Mutating a nanobody against a Cyanophora paradoxa protein

The starting design was a 116-residue nanobody that lay with all three CDR loops and part of its framework against its target, the uncharacterized 21.2 kDa protein of the psbX-ycf33 intergenic region of Cyanophora paradoxa. All structures and binding outcomes here were computed, and none was measured. Residues are numbered sequentially along each chain, without an antibody scheme.

Target: MKTTKSFIIIWTFIGFLLNLLALFTPFELPLFDIADKTNTTYLRMGISFQVASNLFISCVSGATPAKYAQILYLIIGIFGEPLYMTGNSYDMTQDPSWGYVIGSFGASERAGEKAFEKKLSLLNILISSYSGLFVIHAYGAIGLLLHSKSWEHWKSYLIMYSLIPLPSQLVMIFLTSILAFLFRKILD

Starting design: QLQLVESGGGLVQAGGSMRLSCAASGSISGYIMGWHRQAPGKQRELVAAIYVGATAYDDSVKGRFTISRDNTKNTVYLQMNSLKVEDTAVYYCARAGDFAGLWDYWGQGTQVTVSS

A model of the two together, with the target as the first chain:
Amino acid sequence: MKTTKSFIIIWTFIGFLLNLLALFTPFELPLFDIADKTNTTYLRMGISFQVASNLFISCVSGATPAKYAQILYLIIGIFGEPLYMTGNSYDMTQDPSWGYVIGSFGASERAGEKAFEKKLSLLNILISSYSGLFVIHAYGAIGLLLHSKSWEHWKSYLIMYSLIPLPSQLVMIFLTSILAFLFRKILD
Amino acid sequence: QLQLVESGGGLVQAGGSMRLSCAASGSISGYIMGWHRQAPGKQRELVAAIYVGATAYDDSVKGRFTISRDNTKNTVYLQMNSLKVEDTAVYYCARAGDFAGLWDYWGQGTQVTVSS
């Protein structure tokens, strides 16, 4: 049932649309910038939403549609009119965050496998989603380490790419796990 | 489309100071912003990055360069002090994208030349 071509195509498209929604969503929270009290900083939730949507699709439809949606998103961004980038002389091999991209595919596999390993329960969906989040940050931290010139450099990158977005990711994933559980109940 | 325009580059004597500015045509709030540089014959390298209140610096510039941002003006700054001849490069402003922090928008660059 969950491996039919129609099922995969539909959920791949849904996952792709969620990635687009994250890109175009003006979903910002006003934050007071503790380091610069003269400015109000708006926390853009797009990074957290893309991570949460990937894990949501993994838990609802399985690892395959989630991975295909991410591949489609990257292909469209590279070869089409950029959805989130303007074509130029950027060298992707110098990007310190490459490990997070690789980790997202591992997270789709991990979360998708765990979400369907046991009977449907909210607890199982939560464990599956947070195990996927751990995979993303583990691969990301390793990628930052390989890119970093020093321990202090690595710690600065880790704070920036993992620790600052982590609280919003945790909250967003908790909410999307509840939604995934409800969708799974309806679809079953 | 977001456009990033760098300014403030030029010629400066070693030991001097310079401030680079990067004006964005749209909101930069909630994005990782960074300054990169490319010296002649070398690969482009990240010099400094800022996200919310967190900053990261390359070891070669730590303590000498300070990155900051003004979200009301959609502008990122790089204050460069105690400049060395080795800091001579084209400096690029960039914004990281939504997923995984890939740099998706770049400016055209501004030349910084440090003479001895």

In CDR1, S29 and G30 hydrogen-bonded to the backbone of target Y42, Y31 bonded to target R44, and I32 rested on target M160 and Y161. CDR2 covered the target's helical surface from Y157 to P165, while binder E45 and D58 formed salt bridges with target K149. CDR3 reached target residues including L23, Q50, Y84 and V101.

Trial 1 introduced G30V/T55I/F99T, and predicted affinity decreased. G30 and F99 had made backbone hydrogen bonds to target Y42 and Q50, respectively, while T55 had only grazed the surface. The mutant could not be placed reliably, and no single mutation could be blamed.

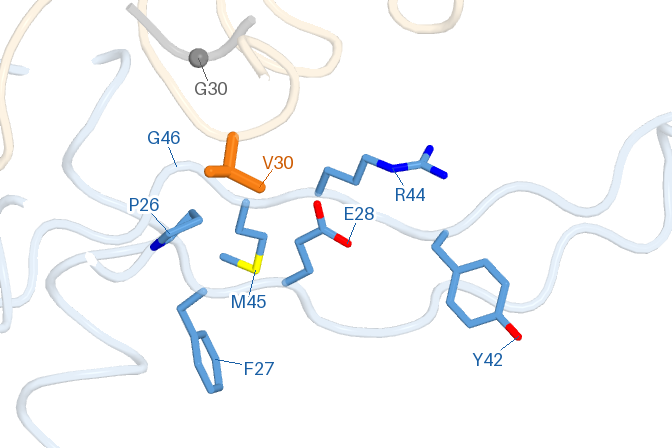
G30V near target Y42 and R44, with the old residue in gray, the new in orange and the target in blue. Here and below, any dashes link polar atoms that lie close in one sampled model; the description keeps to bonds found in a majority of the models.

Trial 2, A100S/W103P/D104A, was inferior to the start by the score. The backbone of A100 had bonded to target S97, W103 had brushed target Y90, D95 and Y161, and D104 had lain against target Y84. No dependable pose emerged to show what replaced these contacts.

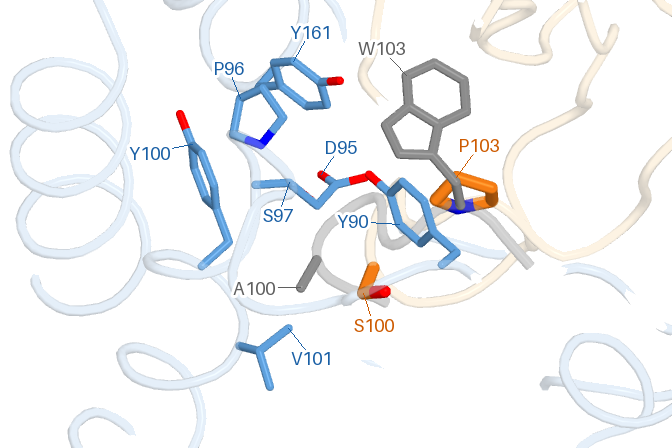
W103P and A100S with target Y90, D95, S97 and V101.

In trial 3, S29K was predicted to be harmful. A long lysine may be unable to reproduce serine's short hydrogen bond to the backbone of target Y42, although the mutant's position was too uncertain to confirm this.

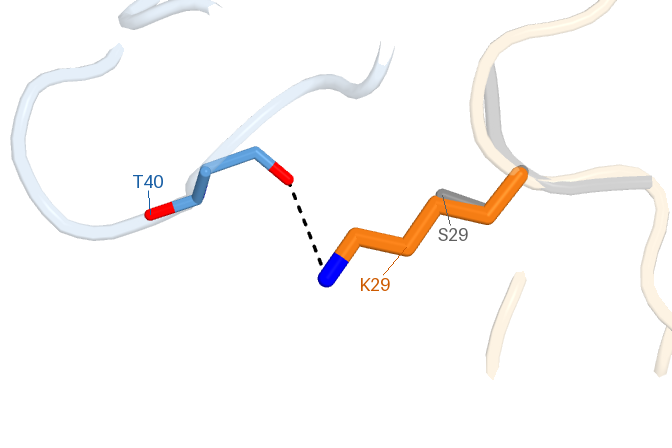
S29K beside target T40, with the old binder laid onto the new pose.

Trial 4 combined A56L/D98N/D104G, and predicted affinity increased. Alanine 56 had touched target Y157; leucine also reached H153 and S156. N98 and G104 made lighter contacts than the aspartates had, and the pose shifted, costing G30 its bond to target Y42. Fuller coverage of the helix or removal of negative charge could explain the gain, but the mutations were not separated. All three passed into the running best.

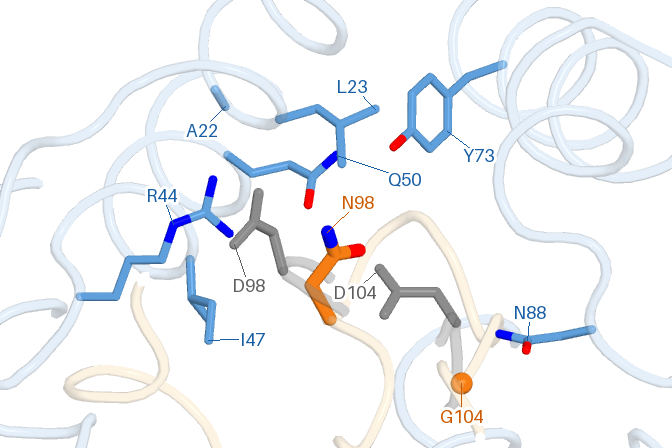
D98N and D104G with target L23, R44, Q50 and N88.

With I32P in trial 5, predicted affinity was probably lower. Proline kept no stable contact where isoleucine had met target M160 and Y161, and the binder moved, parting L56 from target Y157. Proline's compact ring may have lacked the necessary reach, and I32 was retained.

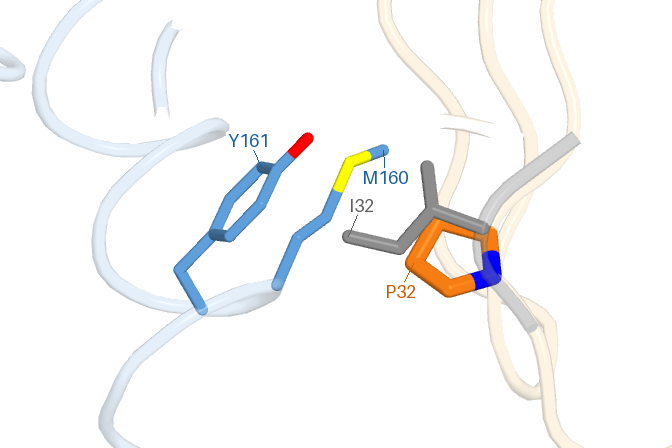
I32P beside target M160 and Y161.

Trial 6, A100L, was superior by the score and was carried forward. Alanine had only skimmed target Q50, whereas leucine also lightly touched target S97, Y100, V101 and S104. Elsewhere, binder N71 gained a hydrogen bond to the backbone of target T40. The larger hydrophobic side chain may have filled spare room, though such light contacts explain the gain only partly.

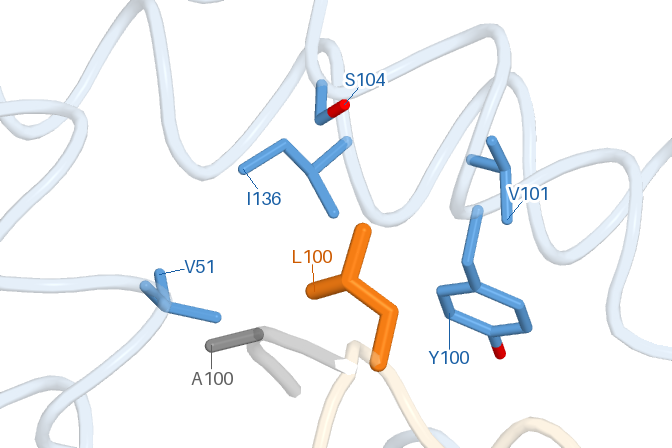
A100L near target Y100, V101 and S104, with the old binder laid onto the new pose.

Trial 7 made L100P, and predicted affinity fell. Proline settled on a different patch, target G77, I78, Y90 and M92, as the binder shifted. Binder I32 left target M160, L46 left target Y157, and E45 lost its salt bridge. Constraining the loop apparently bought local packing at the expense of distant contacts.

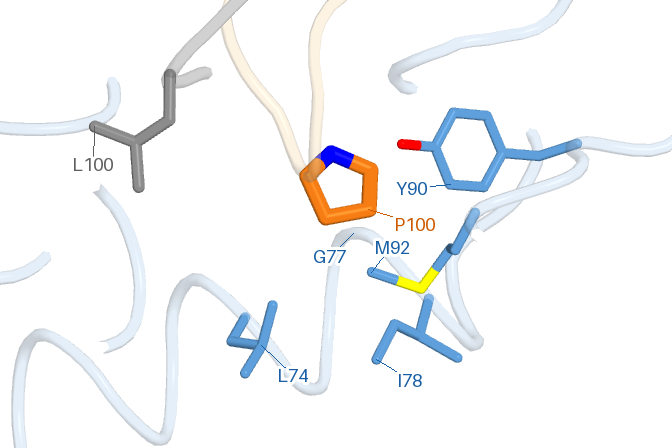
L100P near target G77, I78, Y90 and M92, with the old binder laid onto the new pose.

Y31W, in trial 8, was predicted to be harmful. Tryptophan still lay against target R44 but lacked tyrosine's hydrogen bond to it, and framework contacts with target K149 and Y157 disappeared. An aromatic ring alone seemed insufficient here.

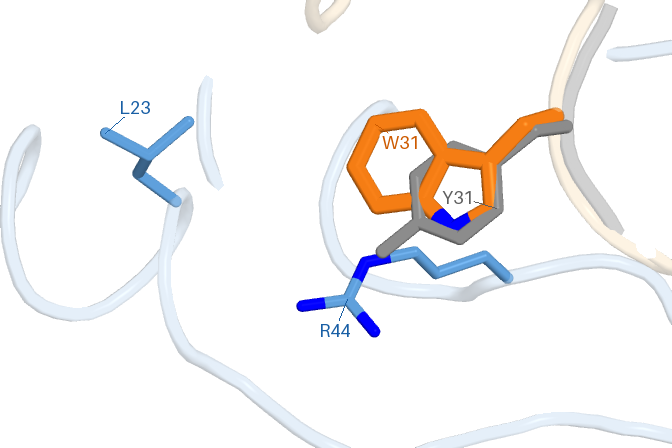
Y31W with target L23 and R44.

Trial 9 tested S29Y and gave lower predicted affinity. In the running best, serine touched target Y42 and hydrogen-bonded to target E28. Tyrosine lay on target T41 and Y42 without that bond, while binder Y31 lost its bond to target R44 and V52 left target L31 and T41. Together with S29K, this suggested that position 29 suited a small side chain.

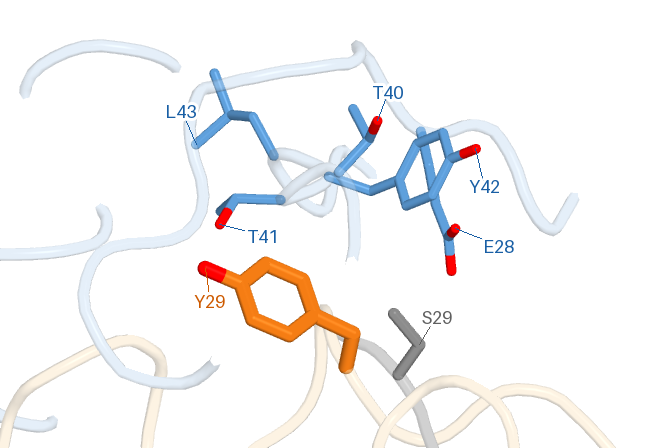
S29Y with target E28, T41 and Y42.

In trial 10, N98V was inferior by the score. Asparagine had rested on target L23; valine instead met target R44, G46, I47 and Q50. The pose shifted, and the binder lost the Y31 hydrogen bond, the E45 salt bridge and the contact of L46 with target Y157. Those losses may have outweighed the broader local packing.

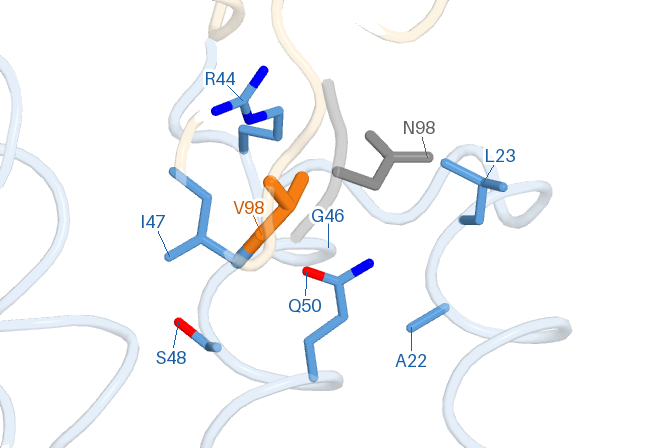
N98V among target L23, R44, I47 and Q50.

Trial 11 tried N98Y, and predicted affinity again decreased. The ring reached target I47, Y100 and Y161 in place of L23, and binder I32 lost contact with target M160. Neither a branched nor an aromatic residue had helped, hinting at a preference for something small and polar.

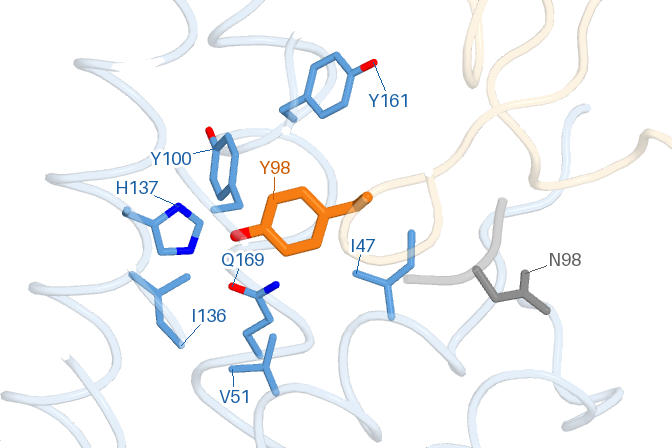
N98Y near target I47, Y100 and Y161, with the old binder laid onto the new pose.

Trial 12, I32P/L102I/G104D, was predicted to be harmful. In a shifted pose, proline again gave up target M160 and Y161. Residue 102 kept target D95 but exchanged M92 and V101 for Y90. Where glycine had brushed target Y84 and Y90, D104 put a negative charge near target E81. Repulsion was a plausible contributor, but its share could not be isolated.

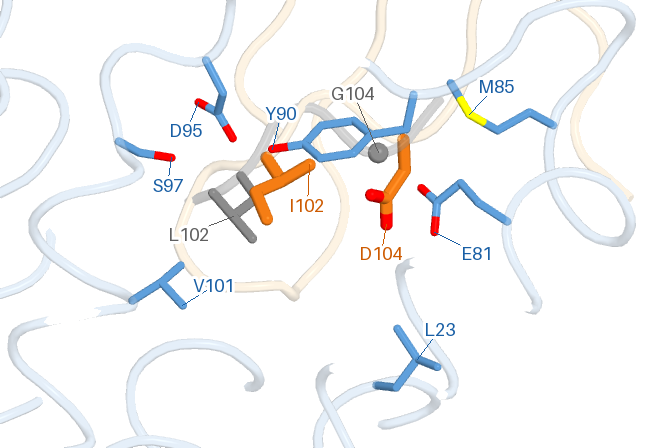
L102I and G104D with target E81, Y90, D95 and V101.

With S29Y/D58Y/G104L in trial 13, predicted affinity was far lower. The mutations removed the serine that bonded to target E28 and the aspartate that paired with target K149, and added bulk at position 104. S29Y had been unfavorable alone, so the others probably deepened the loss, but there was no reliable pose to show how.

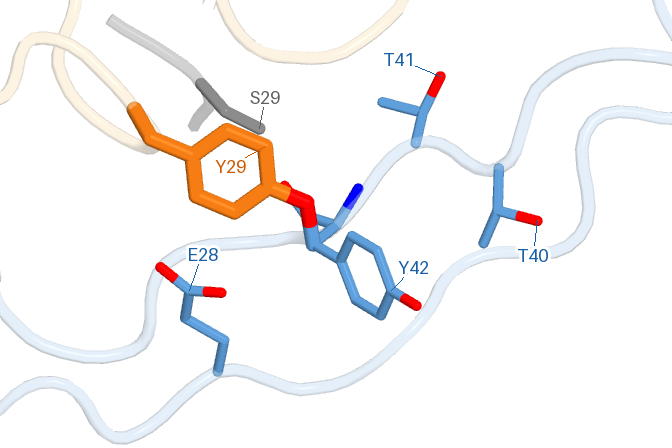
S29Y beside target E28, T40, T41 and Y42.

Trial 14, Y31S, was inferior to the running best by the score. Serine only grazed target Y42 and R44, giving up tyrosine's packing and hydrogen bond, and the shifted binder lost contacts at target Y157, M160 and Y161. Taken with Y31W, this suggested that both the ring and its hydroxyl mattered.

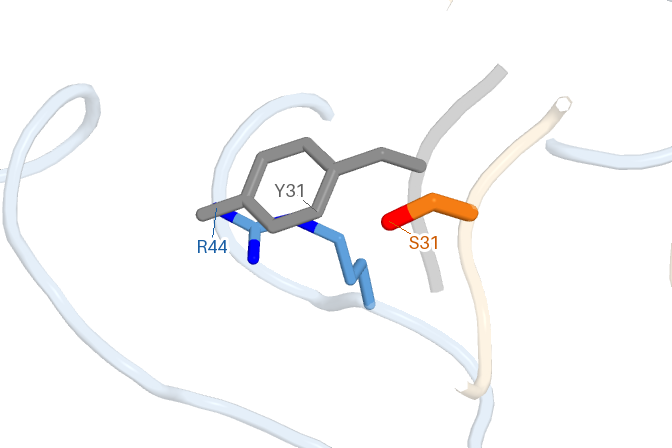
Y31S beside target R44.

N98S, in trial 15, left predicted affinity about unchanged. Serine traded target L23 for I47, hydrogen-bonded to target Q50 and made a backbone bond to target S97, while binder E45 and V52 lost contacts. Gains and losses may have balanced, consistent with a small polar residue suiting this site. N98 stayed in the running best.

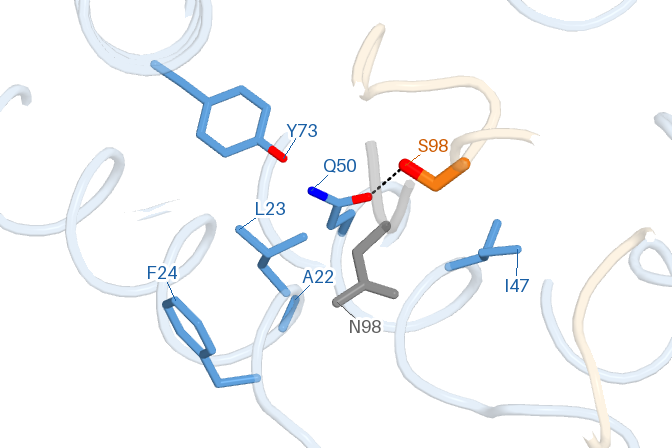
N98S with target L23, I47 and Q50.

Trial 16 introduced I32R, and predicted affinity increased greatly. Arginine preserved the packing against target M160 and Y161 and added a hydrogen bond to Y161. Binder Y51, A54 and F99 gained contacts with target L43, I164 and G77, respectively, although L56 left target H153. Arginine's aliphatic stem probably did isoleucine's job while its polar tip supplied the bond; proline had done neither. The mutation was kept.

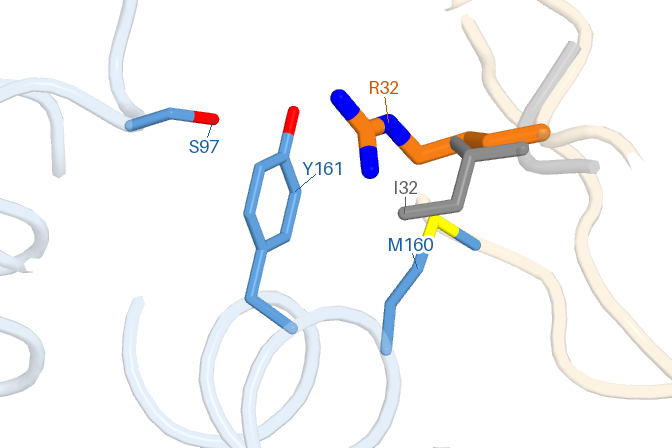
I32R with target S97, M160 and Y161.

The best design overall carried I32R/A56L/D98N/A100L/D104G. Its predicted affinity was far higher than that of the start, and its interface was modeled with confidence.

Final design: QLQLVESGGGLVQAGGSMRLSCAASGSISGYRMGWHRQAPGKQRELVAAIYVGATLYDDSVKGRFTISRDNTKNTVYLQMNSLKVEDTAVYYCARAGNFLGLWGYWGQGTQVTVSS

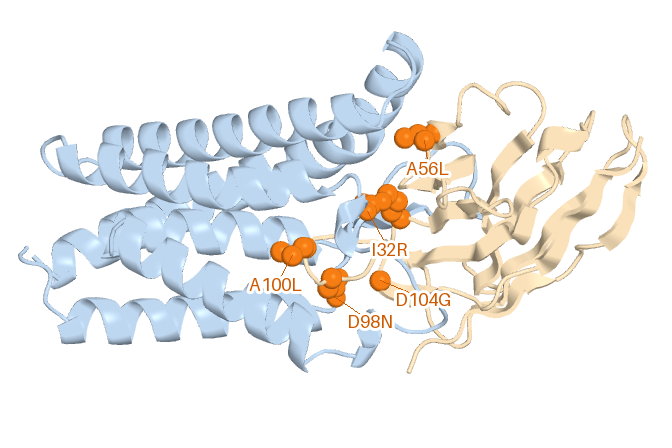
The final complex, with the target in pale blue, the binder in pale orange and side chains that differ from the start as orange spheres.

The predictions favored a binder that covered the target's helical surface from S156 to I164 with hydrophobic and aromatic residues, including L46, Y51, V52 and L56. Position 32 did best with arginine, which both packed there and hydrogen-bonded to target Y161. Around this patch, the favored design kept tyrosine at 31 for target R44, a small serine at 29, and acidic residues at 45 and 58 for target K149. In CDR3, the predictions favored asparagine or serine at 98 and leucine at 100, which joined F99 against target Y73 and L74 in the final model. L56 and G104 were supported only as part of a combination.

The predictions argued against proline at 100 and probably at 32, large residues at 29, valine or tyrosine at 98, and tryptophan or serine at 31. More tentatively, they disfavored an acid at 104 near target E81. New local packing tended not to pay when it displaced the binder's established contacts with target R44, K149, Y157 or M160.